# A minibinder for a DUF433 protein, mutation by mutation

The target is a DUF433 domain-containing protein from Myxococcota. Its site spans helices and loops, mixing charged side chains with aromatic and aliphatic ones.

Target sequence: MSGRLPPVLVHHPHVEVRDDLLGGSPVVRGTRVPVRRLWAWHRKGVSVETLVKRYPTLGWAKVLGGLAFAYDNEELVEADLDRERALLEAEPERVPGRMDQTSLPFAKKPL

Starting minibinder, 75 residues: SLAEEERRLLAEERADIAEMERLQREIDRLKAEIAAGGGSAETRLQLEMAKGHFSDVRFANNQVMYRLQRVRAAQ

Computed backbone of the complex, before any changes:
């Protein structure tokens, strides 16, 4: 999928965008951890310490770097969150019976 | 080589599956705590964080599985 997210306005050393990864979502450099995830929790008041505990291999610098990127690129990160929400709302909920179905909605959608 | 790439992708897939299983167990434990009436605001937050974490690993693993399929088709 190409061209669906706004462009990066301000580049940051700890964040990268790759067209071949997570549909172009900004990620912490060298990882698959999307900035949108760190941002969503930050906006809900979750501390940086709690984020570091959940992603211990990132450490403080990369967690803070991801949040700094989000503050400098709010339109992009918010659009990434909106895209995720739309994808989740369009897919069936995973209930016991639905998890047993051979339907593969996730396998058919580009990331 | 394609064989080396396949081995690398398989290892990554196995790691992602193990991580999703760990996260699923965390999610199930938190849901059970809430159902038993012990759910604090912190417990509910940890549940939502674990769900988001699981979703991110799953999306990343979907790309691994897609690439693995392509590597296997090329052999």
């Amino acid at each position: 999928m190409s061209g669906r997210l706004p462009p990066v306005l301000v580049h940051h050393p700890h964040v990268e965008v790759r067209d071949d990864l997570l549909g172009g979502s900004p990620v912490v450099r060298g990882t698959r951890v999307p900035v949108r995830r760190l941002w969503a929790w930050h906006r809900k008041g979750v501390s940086v310490e709690t984020l570091v505990k959940r992603y211990p291999t990132l450490g403080w610098a990369k967690v803070l770097g991801g949040l700094a990127f989000a503050y400098d690129n709010e339109e992009l990160v918010e659009a990434d969150l909106d895209r995720e929400r739309a994808l989740l709302e369009a897919e069936p909920e995973r209930v016991p019976g639905r998890m047993d179905q051979t339907s593969l909605p996730f396998a058919k959608k580009p990331l | 080589s394609l064989a080396e790439e396949e081995r690398r992708l398989l290892a990554e897939e196995r790691a992602d599956i193990a991580e999703m299983e760990r996260l699923q167990r965390e999610i199930d434990r938190l849901k059970a705590e809430i159902a038993a009436g012990g759910g604090s605001a912190e417990t509910r937050l940890q549940l939502e964080m674990a769900k988001g974490h699981f979703s991110d690993v799953r999306f990343a693993n979907n790309q691994v599985m897609y690439r693995l399929q392509r590597v296997r088709a090329a052999q």

All structures and changes in binding described here are computed, not measured. Each mutant is made from, and compared with, the current lead, meaning the best design so far.

## Helix 2 at the center of the site

The binder's Asp56 rests against the target's Pro34 and Arg37 and forms salt bridges with Arg36 and Arg37, although the target's like-charged Glu84 is nearby. Does p.Asp56Tyr improve binding to the target?

No, predicted binding is far worse. The mutant cannot be placed reliably on the target. Tyrosine removes the negative charge and adds bulk, and either could disrupt a position facing arginines.

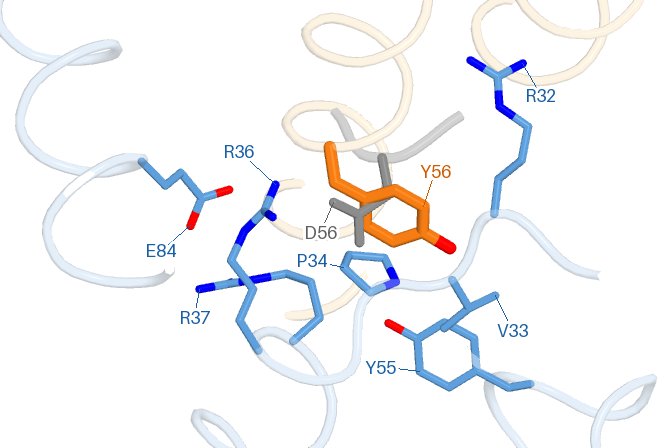
The p.Asp56Tyr site, with the old side chain gray, the new one orange, and target residues, including Pro34, Arg36 and Arg37, blue. Each close-up shows one of several predicted models, with close polar atoms joined by dashes; the discussion ignores those that don't recur across predictions.

A positive charge in place of binder Asp56 would complement target Glu84 but oppose Arg36 and Arg37. For binding, is p.Asp56Arg an upgrade or a downgrade?

A large predicted downgrade. Again no dependable complex emerges, which suggests that pairing with the arginines matters more than relieving repulsion from Glu84.

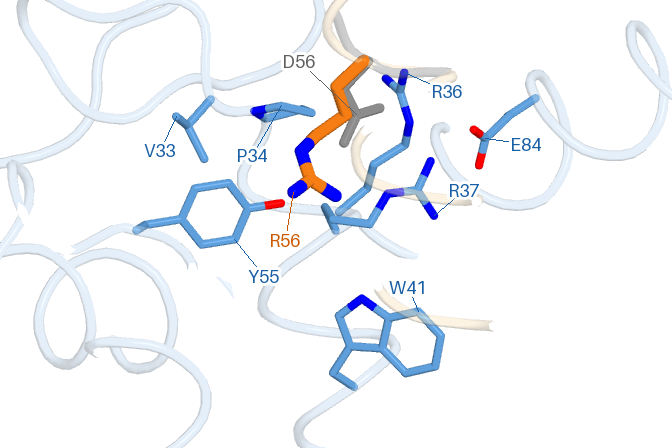
The p.Asp56Arg mutant laid onto the earlier design's pose, with target Arg36, Arg37 and Glu84.

Binder His53 lies against target Arg54 and Tyr55. If we introduce p.His53Tyr, should we expect the binder to improve?

No, expect a decline. The new ring keeps target Tyr55 but loses Arg54, and the binder shifts, bringing its Lys51 and Phe54 against target Leu111. The smaller histidine probably fits its original partners better.

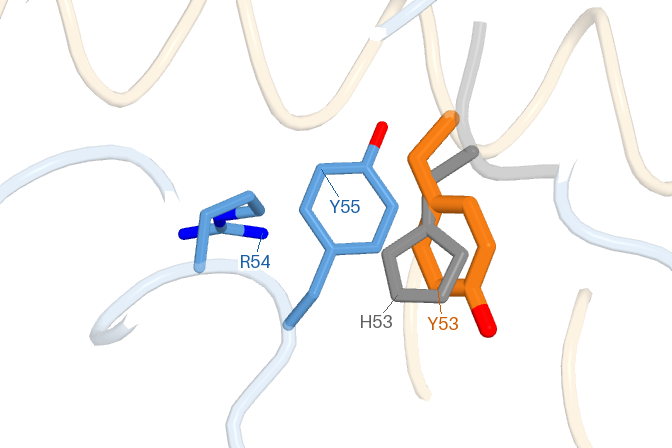
The p.His53Tyr site with target Arg54 and Tyr55.

Binder Met49 nestles among target Trp41, Val46, Thr50 and Arg54. After p.Met49Val, does the binder attach better than before?

No, it is predicted to attach far less well. Its placement becomes uncertain, so new contacts cannot be read. Valine is short, branched near the backbone and less suited to helices, and probably cannot fill methionine's space.

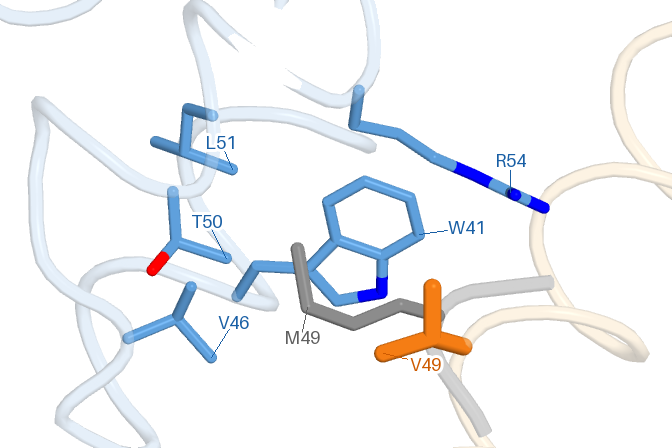
The p.Met49Val site with target Trp41, Val46, Thr50 and Arg54.

## The flanks at target Arg54 and Glu84

Glu26, on the binder's first helix, forms a salt bridge with target Arg54. Does p.Glu26Gln improve binding?

No, it makes predicted binding worse. The binder shifts, and its Gln26 hydrogen bonds to Arg54. Since the two side chains are similar in size, the lost charge is the likely cost.

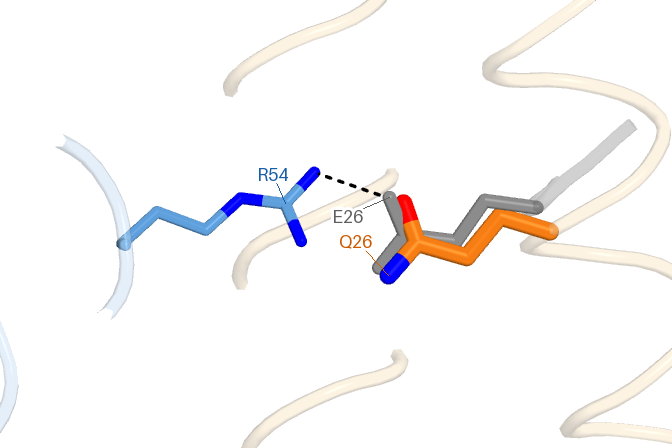
The p.Glu26Gln site with target Arg54.

Binder Ser55 only grazes target Arg37 and Glu84. Is the p.Ser55Ile mutant an upgrade or a downgrade?

A predicted upgrade, and it becomes the current lead. Ile55 meets target Leu88, and the repositioned binder also lays its Phe59 against target Glu84 and Leu88. Replacing a little-used polar group seems to let a small hydrophobic cluster form.

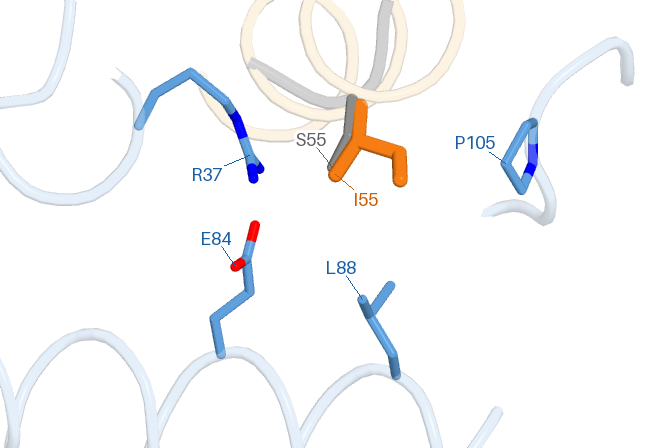
The p.Ser55Ile site with target Arg37, Glu84 and Leu88.

## The surface around target Trp41

Binder Gly52 has no side chain and makes a backbone hydrogen bond to target Arg37. If we introduce p.Gly52Phe, should we expect improvement?

Yes, a large improvement is expected, and this mutant, which retains p.Ser55Ile, becomes the current lead. Phe52 presses against target Arg37 and Trp41. The binder moves, parting its Ile55 from target Leu88 and its Phe59 from target Leu87. The ring probably repays those losses by filling an empty space, and replacing glycine may also steady the helix.

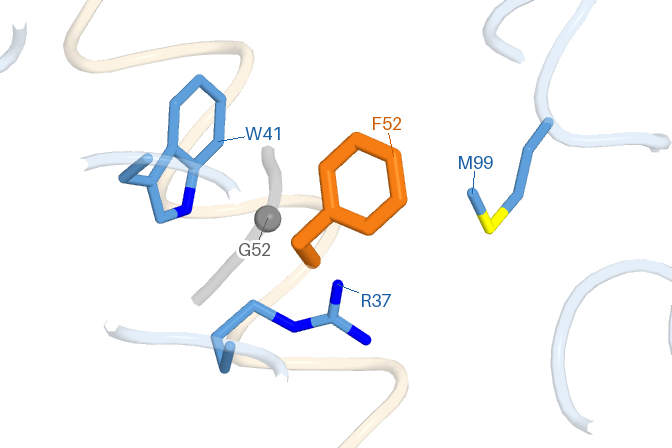
The p.Gly52Phe site with target Arg37, Trp41 and Met99.

In this lead, binder Met49 still touches target Trp41, Val46, Thr50 and Arg54. With Phe52 now beside it, does the binder attach better after p.Met49Val?

No, it is predicted to attach far less well. This time the contacts can be read: Val49 touches target Trp41, Arg54 and Tyr55, but not Val46 or Thr50. As the binder shifts, its Glu26 and Gln46 release target Arg54 and its Leu45 leaves target Val46. New salt bridges, from binder Glu42 to target Arg54 and binder Arg67 to target Asp20, do not compensate. Methionine's reach apparently holds the surrounding contacts in register.

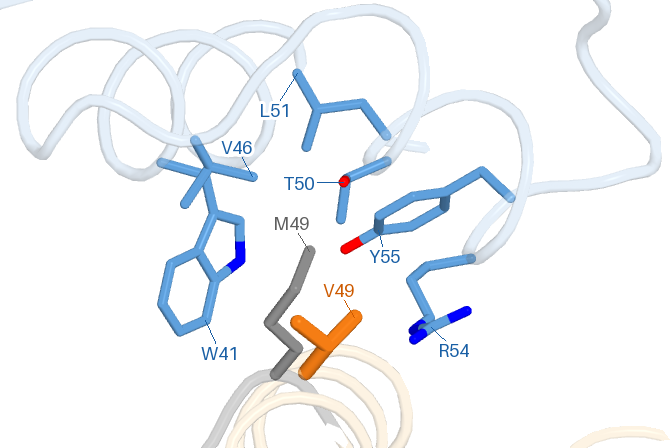
The p.Met49Val site with target Trp41, Val46, Arg54 and Tyr55.

Binder Phe52 sits against target Arg37 and Trp41. Does adding a hydroxyl through p.Phe52Tyr improve binding?

No, it is roughly neutral in the prediction, so the current lead keeps phenylalanine. Tyr52 has the same partners, while a shift gives binder Arg67 a salt bridge to target Asp20 and a hydrogen bond to its backbone. The shared aromatic ring appears to be what counts.

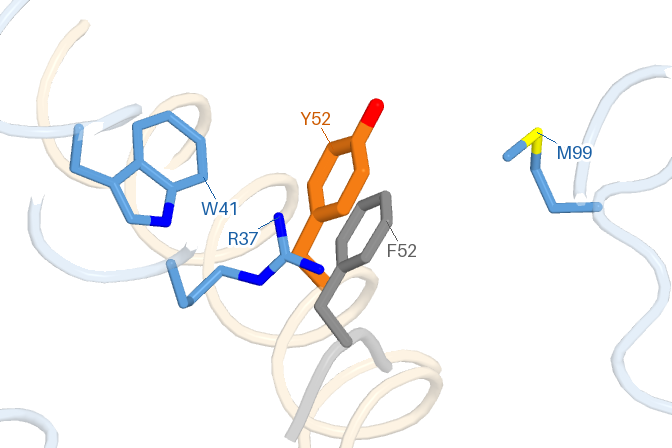
The p.Phe52Tyr site with target Arg37, Trp41 and Met99.

Binder Leu45 leans on target Trp41 and Val46. For binding, is p.Leu45Phe an upgrade or a downgrade?

A predicted downgrade. Phe45 finds no lasting partner, the binder moves, and its Met49 loses target Val46. The rigid ring is hydrophobic but probably the wrong shape for this spot.

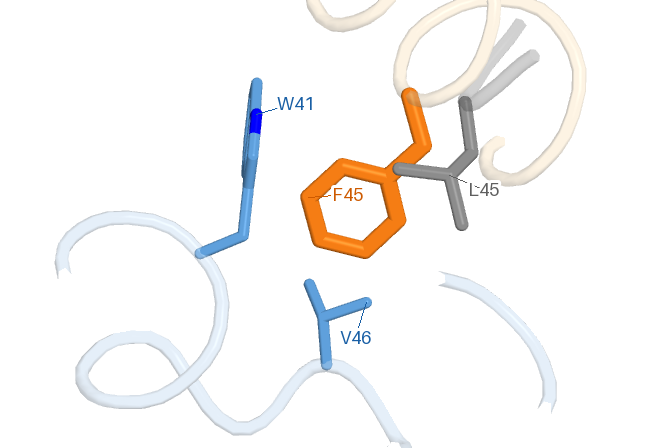
The p.Leu45Phe site with target Trp41 and Val46.

## Helix 1 and the neighboring stretch of helix 2

Binder Gln24 makes no consistent contact with the target. If we introduce p.Gln24Arg, should we expect the binder to improve?

No, expect no meaningful change, and the mutation is not kept. In a shifted arrangement, Arg24 touches target Phe106, Lys109 and Leu111 and hydrogen bonds to the backbone of Lys109 and Pro110. Binder Ile17 and Glu21 also reach target Phe106, and Ile17 meets target Leu104. These partners lie at the target's C-terminal end, which may be too flexible to reward extra contacts.

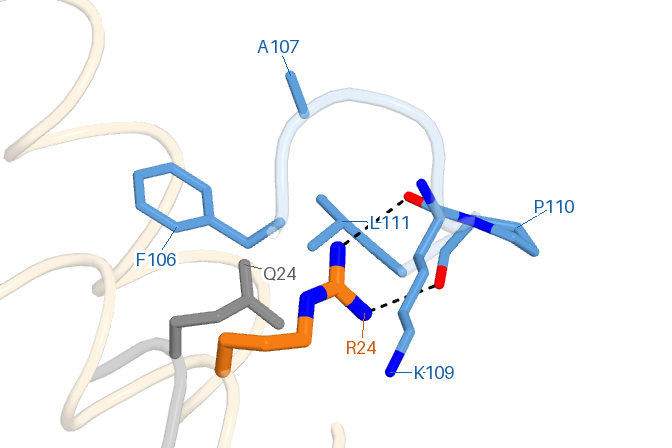
The p.Gln24Arg site with target Phe106, Lys109, Pro110 and Leu111.

Binder Met49 spans target Trp41, Val46, Thr50 and Arg54, and arginine also has a long side chain. After p.Met49Arg, does the binder attach better?

No, it is predicted to attach far less well. No trustworthy bound arrangement is found. Length alone seems insufficient, probably because arginine brings a positive charge into a largely nonpolar patch beside target Arg54.

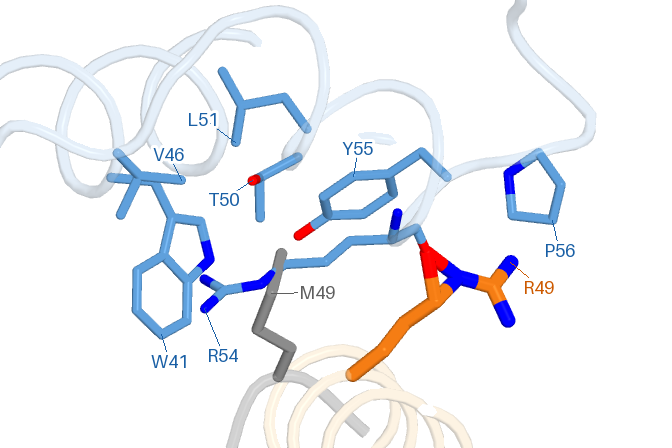
The p.Met49Arg site with target Trp41, Val46, Thr50 and Arg54.

Binder Leu45, against target Trp41 and Val46, can be swapped for its isomer. Does p.Leu45Ile improve binding?

No, it makes predicted binding worse. The binder shifts, and Ile45 only brushes those residues. Together with the phenylalanine result, this suggests that leucine's particular shape matters, beyond its hydrophobicity.

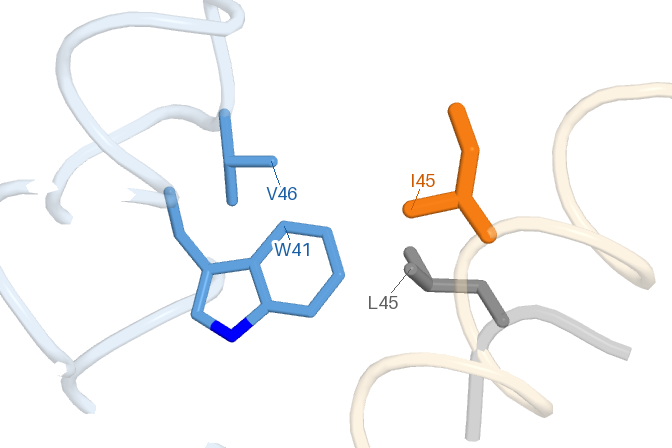
The p.Leu45Ile site with target Trp41 and Val46.

Binder Asp28 has no regular partner on the target. Is the p.Asp28Glu mutant an upgrade or a downgrade?

Neither; it is a predicted sideways move, and the current lead stands. Glu28 finds no lasting partner either, which likely explains the indifference. A shift separates binder Arg67 from the like-charged target Arg18, without evident benefit.

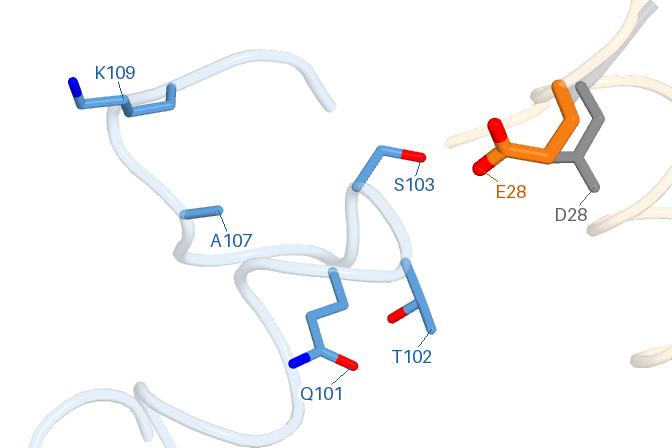
The p.Asp28Glu site with target Gln101, Ser103 and Lys109.

## Charged positions near the target's arginines and Trp41

In the current lead, binder Glu26 retains its salt bridge with target Arg54. If we introduce p.Glu26Thr, should we expect improvement?

No, expect a steep decline. The binder moves, and Thr26 holds no stable contact with the target. Threonine lacks both charge and reach, which may explain why it costs more than glutamine does in the starting design.

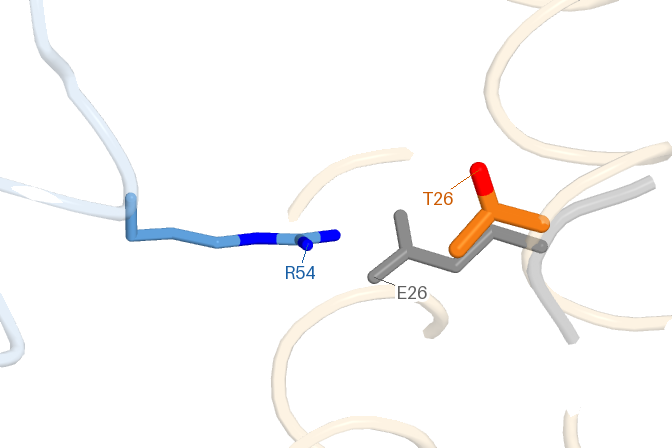
The p.Glu26Thr site with target Arg54.

Binder Asp56 still lies against target Pro34 and Arg37, near Glu84, but its salt bridge is now to Arg37 alone. With Phe52 and Ile55 in place, does the binder attach better after p.Asp56Tyr?

No, it is again predicted to attach far less well, with no reliable placement. Better packing elsewhere apparently cannot replace a small acid here.

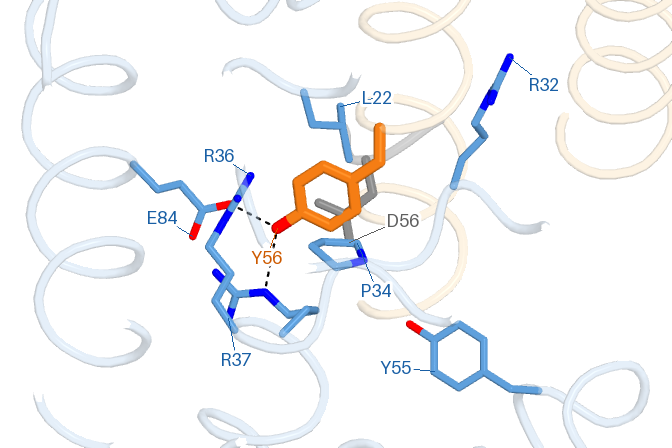
The p.Asp56Tyr site with target Pro34, Arg36, Arg37 and Glu84.

Binder Glu48 lies along target Trp41. Does p.Glu48Phe improve binding to the target?

No, predicted binding is worse. Phe48 still touches Trp41, but the binder shifts. Its Gln63 loses a hydrogen bond to the backbone of target Asp20, while its Arg67 moves away from target Arg18. The lost bond may contribute, though the local contacts do not explain the decline.

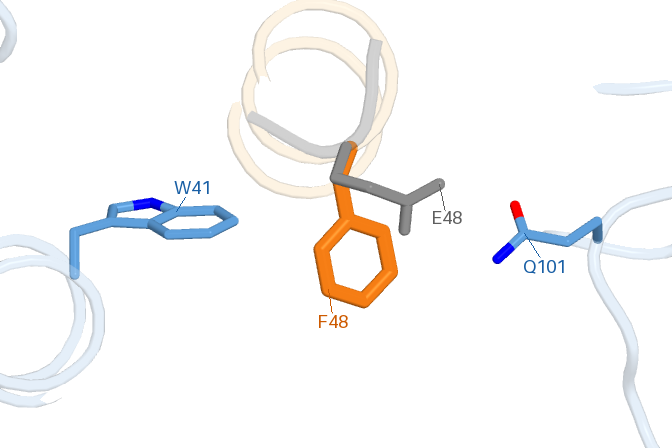
The p.Glu48Phe site with target Trp41 and Gln101.

Binder Ala50 makes only glancing contact with target Arg54. For binding, is p.Ala50Asp an upgrade or a downgrade?

A predicted downgrade. Asp50 does form a salt bridge with Arg54, the backbone of binder Met49 hydrogen bonds to that arginine, and binder Gln63 settles against target Leu22. However, the shifted binder loses its Glu26 salt bridge, and its Leu45 and Met49 both leave target Val46. The new acid seems to compete for an arginine that is already paired, at the expense of hydrophobic packing.

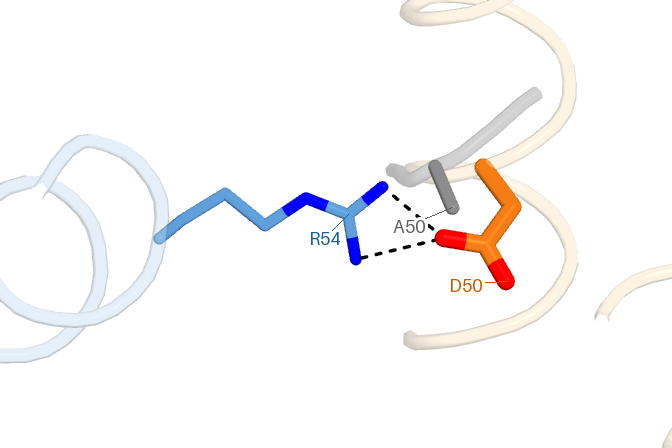
The p.Ala50Asp site with target Arg54.

## The whole interface

The best design carries p.Gly52Phe/p.Ser55Ile. It is predicted to bind far better than the starting design, and its interface is modelled with confidence.

Final sequence: SLAEEERRLLAEERADIAEMERLQREIDRLKAEIAAGGGSAETRLQLEMAKFHFIDVRFANNQVMYRLQRVRAAQ

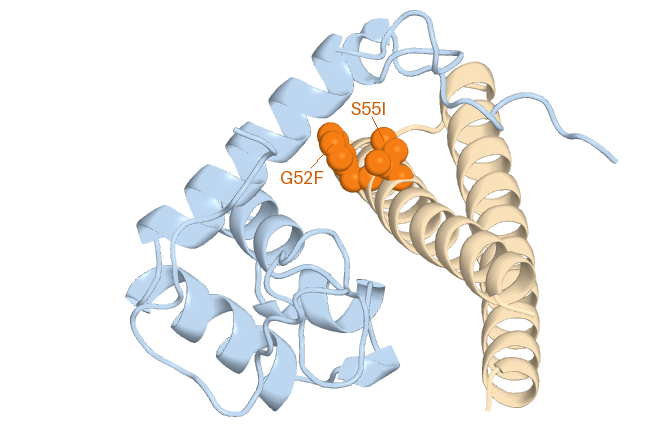
The final complex, with the target pale blue, the binder pale orange, and the side chains changed by p.Gly52Phe/p.Ser55Ile as orange spheres.

What does this target want from a binder? The predictions favor a closely fitted nonpolar group around target Trp41 and Val46. On the binder, that means leucine at 45, a long, uncharged methionine at 49, and an aromatic ring at 52, where phenylalanine and tyrosine do about equally well. Isoleucine at 55 helps when introduced, but its contact with target Leu88 disappears once Phe52 arrives, so its remaining contribution is uncertain. In the best design, binder Phe59 covers that leucine.

Around this group, the predictions favor acids that reach the target's arginines: binder Asp56 for Arg37 and binder Glu26 for Arg54. Binder His53 and Glu48 are each preferred to the larger aromatic tried. Binder Glu12 and Asp16 pair with target Arg32, binder Gln46 hydrogen bonds to target Arg54, and binder Gln63 holds the target's backbone at Asp20 and Leu22, although no mutant tests these positions.

The predictions disfavor removing the binder's charge at 26 or 56, putting a short or positive side chain at 49, reshaping Leu45, or adding a rival acid at 50. The mutations tried at 24 and 28 bring no clear gain. A new contact is best judged together with the contacts it displaces.